This walk-through concerns the bacteriophage CI repressor-like protein from Flavobacterium; the sequence shown may be only one domain of it.

Target sequence: MIDIQRRFHKKRDDDPKDLGNFIQWHIEQNKIKKRSVSDYLGVLPTTLNQYFKQSSFQFSILWRISLAVKHNFLMELGEQLNIPYETKAEKALKAQLLEKEEQIKTLENQLVVYKAISKVTQ

Starting nanobody, the first template: QVQLQESGGGSVQAGGSLTLSCAASGYIDPRSKMGWFRQAPGKENEGVAAISIFFGSTTYADSVKGRFTISRDNAKDTVYLRMNSLKPEDTAIYYCASGRGGYFNKYLVDYWGQGTQVTVSS

Predicted structure:
Amino acid sequence: MIDIQRRFHKKRDDDPKDLGNFIQWHIEQNKIKKRSVSDYLGVLPTTLNQYFKQSSFQFSILWRISLAVKHNFLMELGEQLNIPYETKAEKALKAQLLEKEEQIKTLENQLVVYKAISKVTQ
Amino acid sequence: QVQLQESGGGSVQAGGSLTLSCAASGYIDPRSKMGWFRQAPGKENEGVAAISIFFGSTTYADSVKGRFTISRDNAKDTVYLRMNSLKPEDTAIYYCASGRGGYFNKYLVDYWGQGTQVTVSS
Repeated sequence: MIDIQRRFHKKRDDDPKDLGNFIQWHIEQNKIKKRSVSDYLGVLPTTLNQYFKQSSFQFSILWRISLAVKHNFLMELGEQLNIPYETKAEKALKAQLLEKEEQIKTLENQLVVYKAISKVTQ
Repeated sequence: QVQLQESGGGSVQAGGSLTLSCAASGYIDPRSKMGWFRQAPGKENEGVAAISIFFGSTTYADSVKGRFTISRDNAKDTVYLRMNSLKPEDTAIYYCASGRGGYFNKYLVDYWGQGTQVTVSS
């Protein structure tokens, strides 16, 4: 007995729409040859064009397309979720920025003192 | 090079409604969000609402959820902010903004409008 609900799955308002178009836009905008993508995926160019028409597809297809074009679609789609996320690299850069800000404050204070000394010894 | 032009600001009594419009000229990266920030006197600039161009997903500040609705005209590169049940606390300069990012971060904004005043009197 086939599960009828699984065969007639309804789209949700919060589903990603036009996932295929999102990927197609990137490929066209960056002038990536569709043939090179379809060759990497091991599919016909017509199959790739069918992916572009789909609102969603298997995650493995998205993963392979990302590798084929050397572009992190997963990060770009993550931006669309609007869920806060701080990468380890961002955390490290924030720490480095704080360190450099303290160094600048120290140097500015030293410069103020040095200029004051220079005026007095003239 | 993108210009954002706000309209629809003005004065209204508490409990009233206003609709802001923001028309974009020029090319906007479709991976962007368009939306609204506001700045009340003596307060920090805060995000109000945003809509994804590509996917149409929306997000709202907690202070406006259920009262404000953001929408986009797919054909015109125009976003609308319908503000209902307005409170004196909503008094601010409202800025249209466009940029890539996961949530309300003014440092990720690529383009700002000039701002429109919204005043809610008690």

Everything here is computed, not measured: complex structures were predicted, and each mutation's effect on binding was judged from those models and how confident they were. Residues are numbered sequentially along each chain.

The first candidate carries two CDR1 and CDR2 mutations, Asp29→Val and Phe54→Gly. In the template, binder Asp29 only grazes target Trp25, while binder Phe54 lies against target Asn21, Phe22 and Trp25. The pair is predicted to destabilize the complex, so the template stays as it was. The model gives no reliable placement for the new residues. A plausible reason is that glycine has no side chain to replace the aromatic contact, though the two mutations cannot be separated.

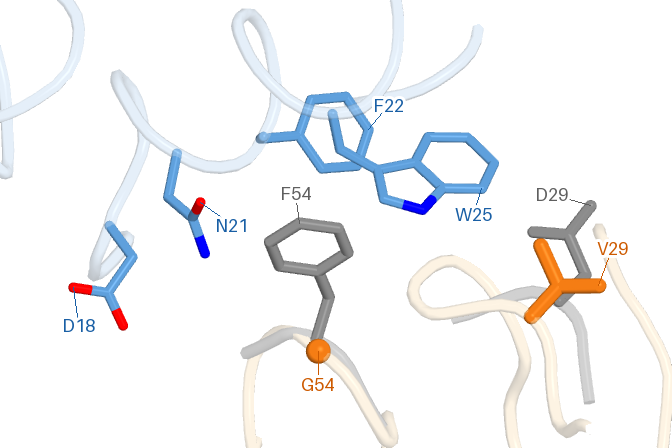
Asp29→Val and Phe54→Gly laid onto the earlier design's pose, with the old side chains in gray, the new in orange and target residues Asp18, Asn21, Phe22 and Trp25 in blue. Only one of the repeated predictions is pictured each time, with dashes for its possible hydrogen bonds; the discussion ignores those that don't recur across predictions.

Next comes a single mutation at the same CDR2 position, Phe54→Glu, which exchanges the ring facing Asn21, Phe22 and Trp25 for a charged chain. This one is disfavored by the calculation, and the template is kept. Again no trustworthy pose emerges. Glutamate's negative charge probably suits a largely aromatic patch poorly.

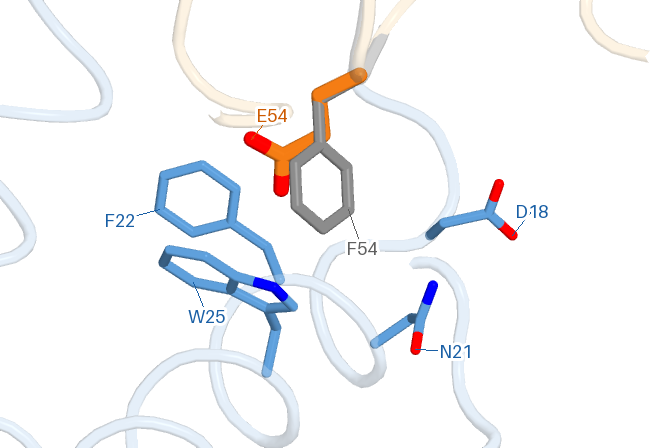
Phe54→Glu laid onto the earlier design's pose, near target Asp18, Asn21, Phe22 and Trp25.

The third candidate pairs Phe54→Trp with Thr59→Leu, also in CDR2. Thr59 touches target Asn82 and hydrogen-bonds to it. Together the mutations are predicted to bind much more tightly, and both enter the template. Trp54 keeps all three of Phe54's contacts, while Leu59 gives up the hydrogen bond but reaches Pro84 as well as Asn82. Nearby, binder Ser57 gains hydrogen bonds to Gln80 and Asn82. The larger aromatic and the greasier residue 59 may both contribute; the pair does not say how much each does.

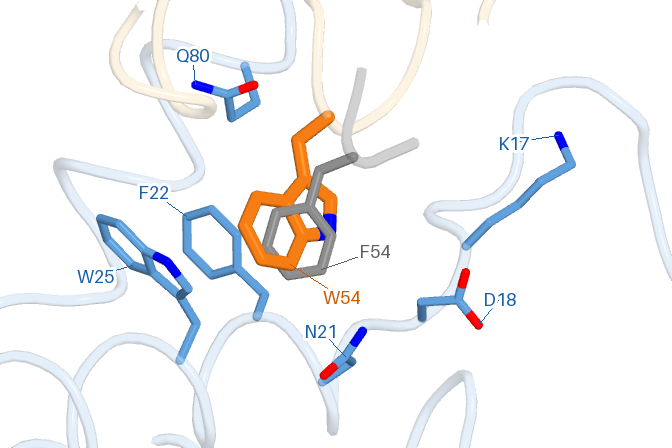
Phe54→Trp beside target Lys17, Asp18, Asn21, Phe22, Trp25 and Gln80.

Now Phe55→Ile is tried alone. Phe55, in CDR2, contacts target Pro16, Lys17, Phe22, Leu77 and Gln80. The calculation expects this mutation to hurt badly, and the template does not change. Ile55 keeps only the Gln80 contact, and neighboring Trp54 comes away from Trp25. Loss of the aromatic ring's broad contact is one possible reason, but a single variant cannot show that a ring is required here.

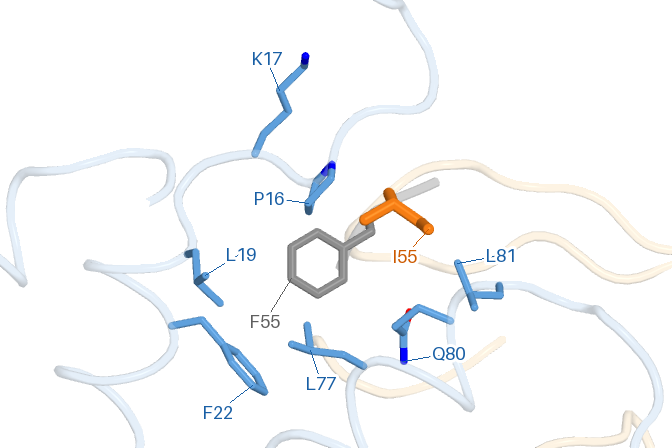
Phe55→Ile beside target Pro16, Lys17, Leu19, Phe22, Leu77, Gln80 and Leu81.

Four mutations arrive together in the next candidate: Pro30→Phe in CDR1, Ser52→Ala and Phe55→Ala in CDR2, and Tyr107→Phe in CDR3. Pro30 touches Trp25, Ser52 hydrogen-bonds to Asn82, Phe55 makes the contacts just described, and Tyr107 sits on Leu97 with a hydrogen bond to Glu101. The set is predicted to stabilize the complex, and all four mutations are carried forward. Phe30 now meets both Phe22 and Trp25, Phe107 covers Lys94, Leu97 and Leu98, and Ala52 and Ala55 rest on Gln80, the latter with a backbone hydrogen bond. Added aromatic contact at 30 and 107 may outweigh what is given up at 55, but no single mutation can be credited. Contact loss alone also looks too simple an account of the isoleucine result, since alanine is smaller still.

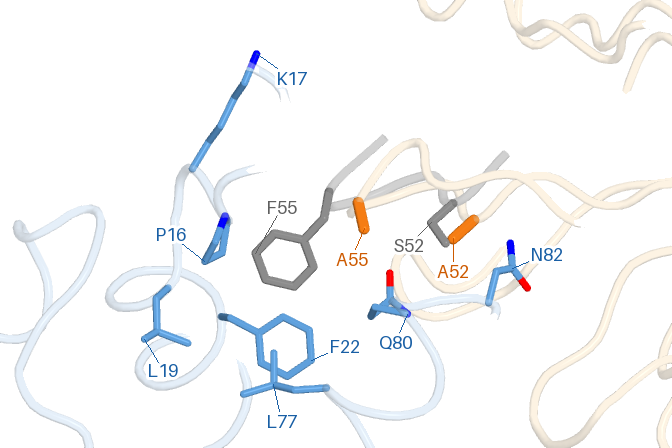
Phe55→Ala and Ser52→Ala beside target Pro16, Lys17, Leu19, Phe22, Leu77, Gln80 and Asn82.

Ile51→Gly follows, alone. Ile51 is a CDR2 residue that just brushes Asn82. The mutation is predicted to destabilize the complex severely, leaving the template intact. Gly51 also just brushes Asn82, so direct contact does not explain the result. Elsewhere, Arg31 loses its packing against Glu76 and Lys106 its salt bridge with Glu101. Glycine's flexibility may loosen the loop that holds neighboring residues in place.

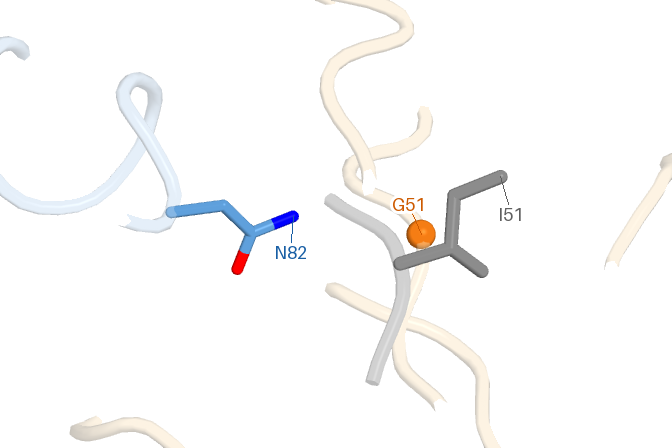
Ile51→Gly beside target Asn82.

The following candidate combines Asp29→Thr, Ile51→Lys, Ala52→Ser and Tyr103→Phe. In the template, Asp29 and Ile51 make only marginal contact, with Trp25 and Asn82 respectively; Ala52 sits on Gln80, and CDR3 residue Tyr103 on Pro84. As a group they are strongly disfavored, and none is kept. With no dependable pose, the contacts cannot say why. Serine at 52 was present in an earlier template, so it is not an obvious culprit, but the group cannot be untangled.

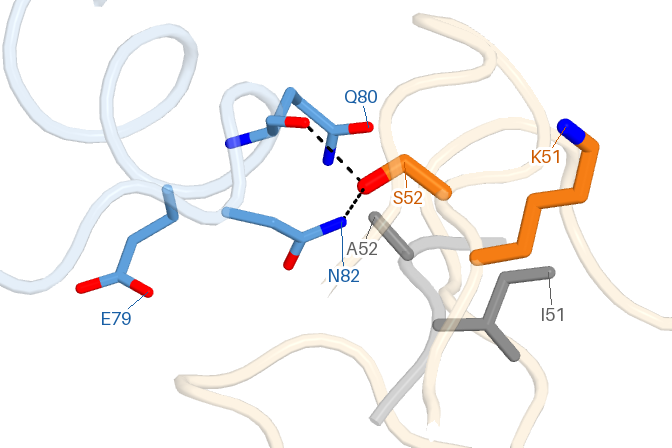
Ala52→Ser and Ile51→Lys beside target Glu79, Gln80 and Asn82.

A lone CDR2 mutation, Ala50→Ser, is next; Ala50 scarcely reaches Asn82. The candidate is predicted to bind more tightly than the template, and Ser50 joins it. Ser50 hydrogen-bonds to Asn82 through both its backbone and its side chain, and Trp54 gains a backbone hydrogen bond to Gln80, while Ser57 loses its side-chain bond to Asn82. A small polar group probably suits the polar Asn82 better than alanine's methyl does.

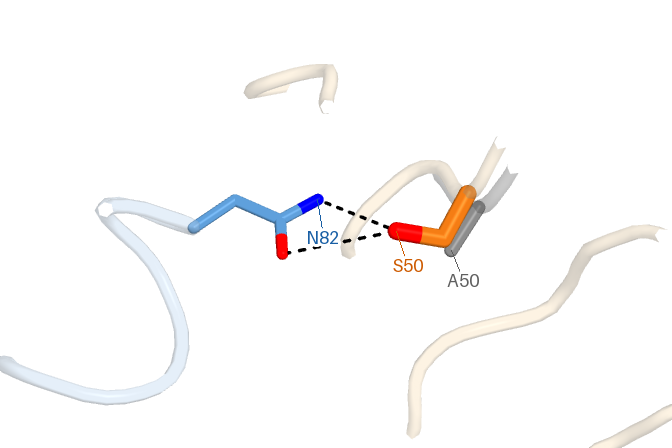
Ala50→Ser beside target Asn82.

Arg31→Lys, Ser50→Arg, Leu59→Val and Tyr103→Glu are then combined. Arg31 packs against Phe22, Trp25 and Glu76, forms a salt bridge with Glu76 and makes a backbone hydrogen bond to Gln80. Ser50 bonds to Asn82, Leu59 covers Asn82 and Pro84, and Tyr103 touches Asn82, Ile83, Pro84 and Tyr85. The calculation expects a large loss of binding, so the template stands. No pose is reliable enough to read. Large, charged Arg50 may crowd out serine's neat fit, but any of the four could be responsible.

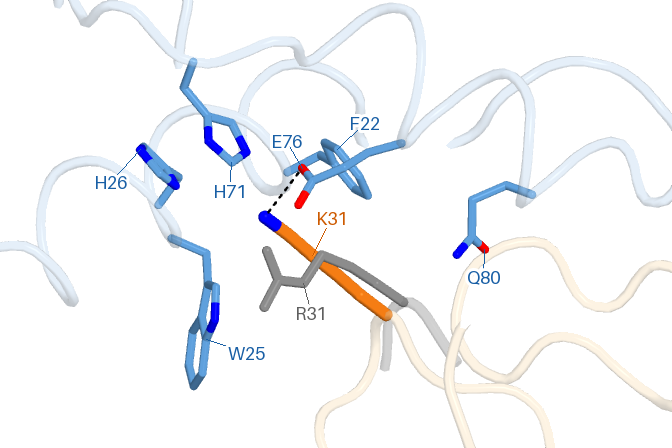
Arg31→Lys beside target Phe22, Trp25, His26, His71, Glu76 and Gln80.

Another foursome spans all three loops: Tyr27→Ser, Trp54→Leu, Tyr103→Glu and Asn105→Asp. Tyr27 skims Trp25, and Asn105 lies on Lys94. Trp54 by now spans Pro16, Asp18, Phe22, Leu77 and Gln80, and Tyr103 touches the Asn82 to Tyr85 stretch. Predicted binding is far weaker, and the template is retained. Both new acids form salt bridges with Lys94, yet Glu103 also sits near the like-charged Glu86, and Leu54 contacts only Gln80. The new charge pairs apparently do not compensate for the lost aromatic contact.

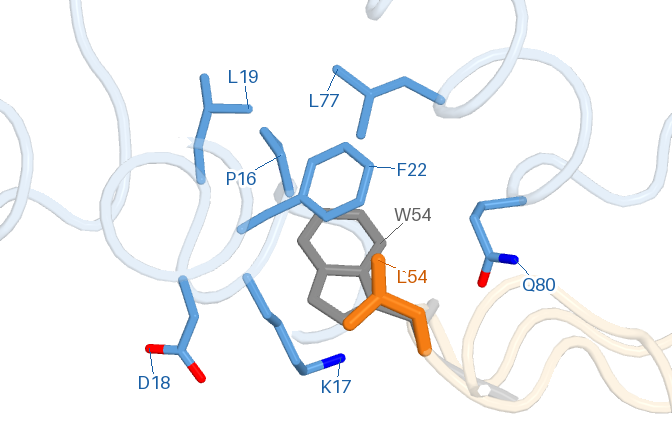
Trp54→Leu beside target Pro16, Lys17, Asp18, Leu19, Phe22, Leu77 and Gln80.

The next set is Lys33→Tyr, Tyr103→Met, Lys106→Tyr and Phe107→Val. Lys33, in CDR1, hydrogen-bonds to Asn82 and to the backbone of Glu79; Lys106 forms a salt bridge with Glu101; Phe107 covers Lys94, Leu97 and Leu98. The combination is predicted to destabilize the complex greatly, and nothing is carried over. Tyr33 and Tyr106 hold no steady contact, Val107 keeps only Leu97, and Met103 loses Ile83. Removing two lysines beside an acidic target surface is a likely factor among several.

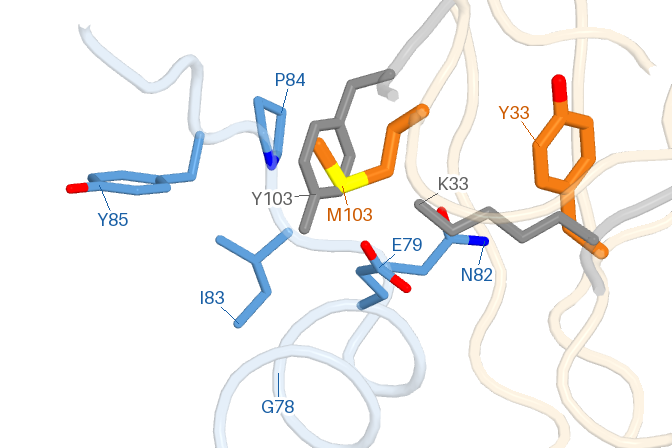
Tyr103→Met and Lys33→Tyr beside target Gly78, Glu79, Asn82, Ile83, Pro84 and Tyr85.

Arg31→Tyr and Phe107→Ser are then tested together, altering the Glu76 salt bridge at one edge and the Leu97 and Leu98 contact at the other. They are expected to hurt by a wide margin; the template holds. Tyr31 actually touches more, adding His26 and a side-chain hydrogen bond to the backbone of Phe22, but it cannot pair with Glu76's charge. Ser107 touches nothing steadily. The lost charge pair and lost greasy contact both fit the result, in unknown shares.

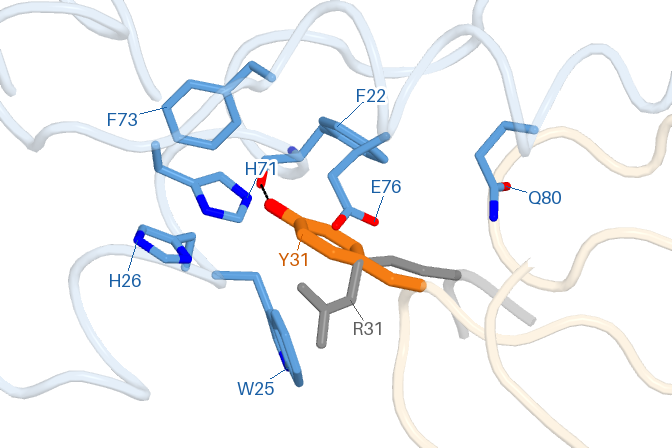
Arg31→Tyr beside target Phe22, Trp25, His26, His71, Phe73, Glu76 and Gln80.

Ser50→Gln, Trp54→Thr, Lys106→Asn and Leu108→His make up the next candidate. The first three replace the Asn82 hydrogen bonds, the broad tryptophan contact and the Glu101 salt bridge; Leu108 has no steady target contact. The calculation strongly disfavors the group, and the template is unchanged. No firm pose is available, but threonine is too small to cover what tryptophan does, which may be part of the reason.

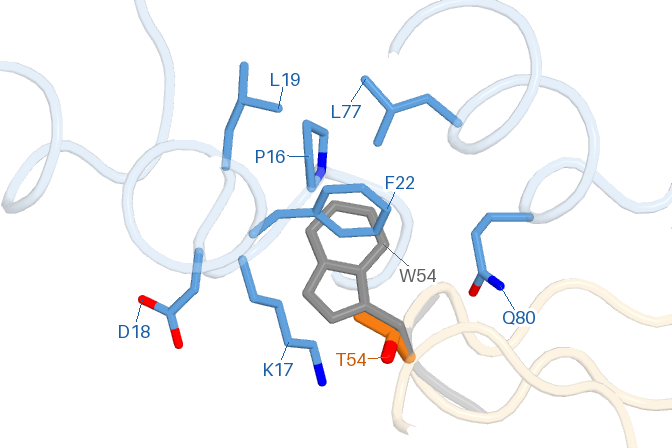
Trp54→Thr laid onto the earlier design's pose, near target Pro16, Lys17, Asp18, Leu19, Phe22, Leu77 and Gln80.

Arg31→Ser comes by itself, testing the residue that pairs with Glu76. It is predicted to bind more weakly, and arginine stays. Ser31 keeps Phe22, Glu76 and the backbone hydrogen bond to Gln80, but loses Trp25 and the salt bridge. New contacts from Ser32 and Trp54 do not make up the difference. Arginine's charge and length are the likely assets.

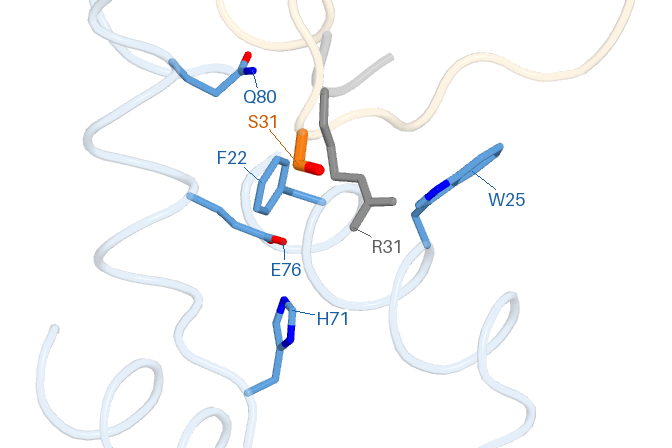
Arg31→Ser beside target Phe22, Trp25, His71, Glu76 and Gln80.

Finally, Lys33→Tyr, Ala52→Arg, Trp54→Phe and Ser57→Tyr are combined. Ala52 rests on Gln80; Ser57 touches Leu81 and hydrogen-bonds to Gln80 and Asn82. The group is predicted to weaken binding severely, and the template survives. Arg52 and Tyr57 gain contacts, with Glu79 and Asp14 among others, but Tyr33 loses its hold and Phe54 covers less than Trp54. Losing lysine's charge near Glu79 may matter, though the four mutations remain entangled.

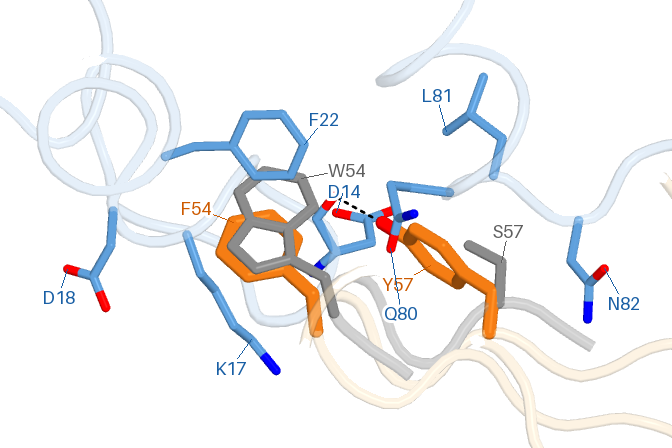
Trp54→Phe and Ser57→Tyr beside target Asp14, Lys17, Asp18, Phe22, Gln80, Leu81 and Asn82.

The overall best is therefore the template completed by Ala50→Ser. It differs from the start by Pro30→Phe, Ala50→Ser, Ser52→Ala, Phe54→Trp, Phe55→Ala, Thr59→Leu and Tyr107→Phe, and is predicted to bind far more tightly.

Final design: QVQLQESGGGSVQAGGSLTLSCAASGYIDFRSKMGWFRQAPGKENEGVASIAIWAGSTLYADSVKGRFTISRDNAKDTVYLRMNSLKPEDTAIYYCASGRGGYFNKFLVDYWGQGTQVTVSS

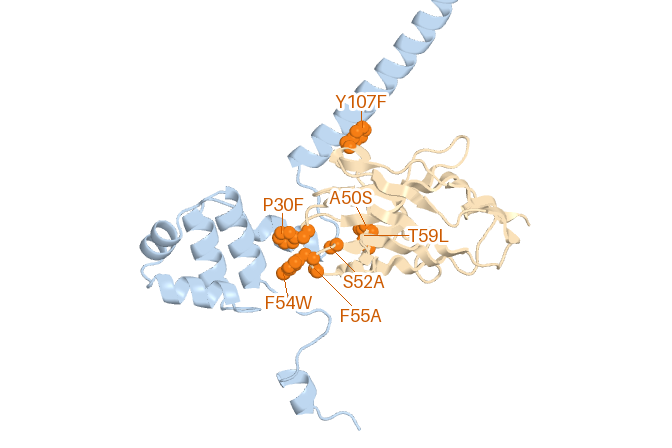
The whole final complex, with the target in pale blue, the binder in pale orange and the side chains that differ from the start as orange spheres.

For this target, the predictions favor a broad aromatic at binder position 54, against Phe22, Leu77 and Gln80. Tryptophan serves best so far, and glutamate is disfavored even alone. Position 31 wants arginine for Glu76: serine alone weakens predicted binding, and tyrosine and lysine fared badly only in company. Position 50 favors small, polar serine facing Asn82, while position 51 should keep isoleucine, since glycine alone is very costly.

Other lessons are more tentative because mutations came together. Phenylalanine at 30 and 107 and leucine at 59 appear to suit the greasy contacts, and Tyr103 the stretch from Asn82 to Tyr85. Lysines at 33 and 106 suit the acidic surface around Glu79 and Glu101, as does Arg100, which pairs with Glu76 and Glu79 but was never varied. At 55, alanine is acceptable in its set, whereas isoleucine alone is not. The predictions advise against trading the aromatic at 54 for something small or charged, removing the positive charges that face the glutamates, or assuming that more contacts always mean tighter binding.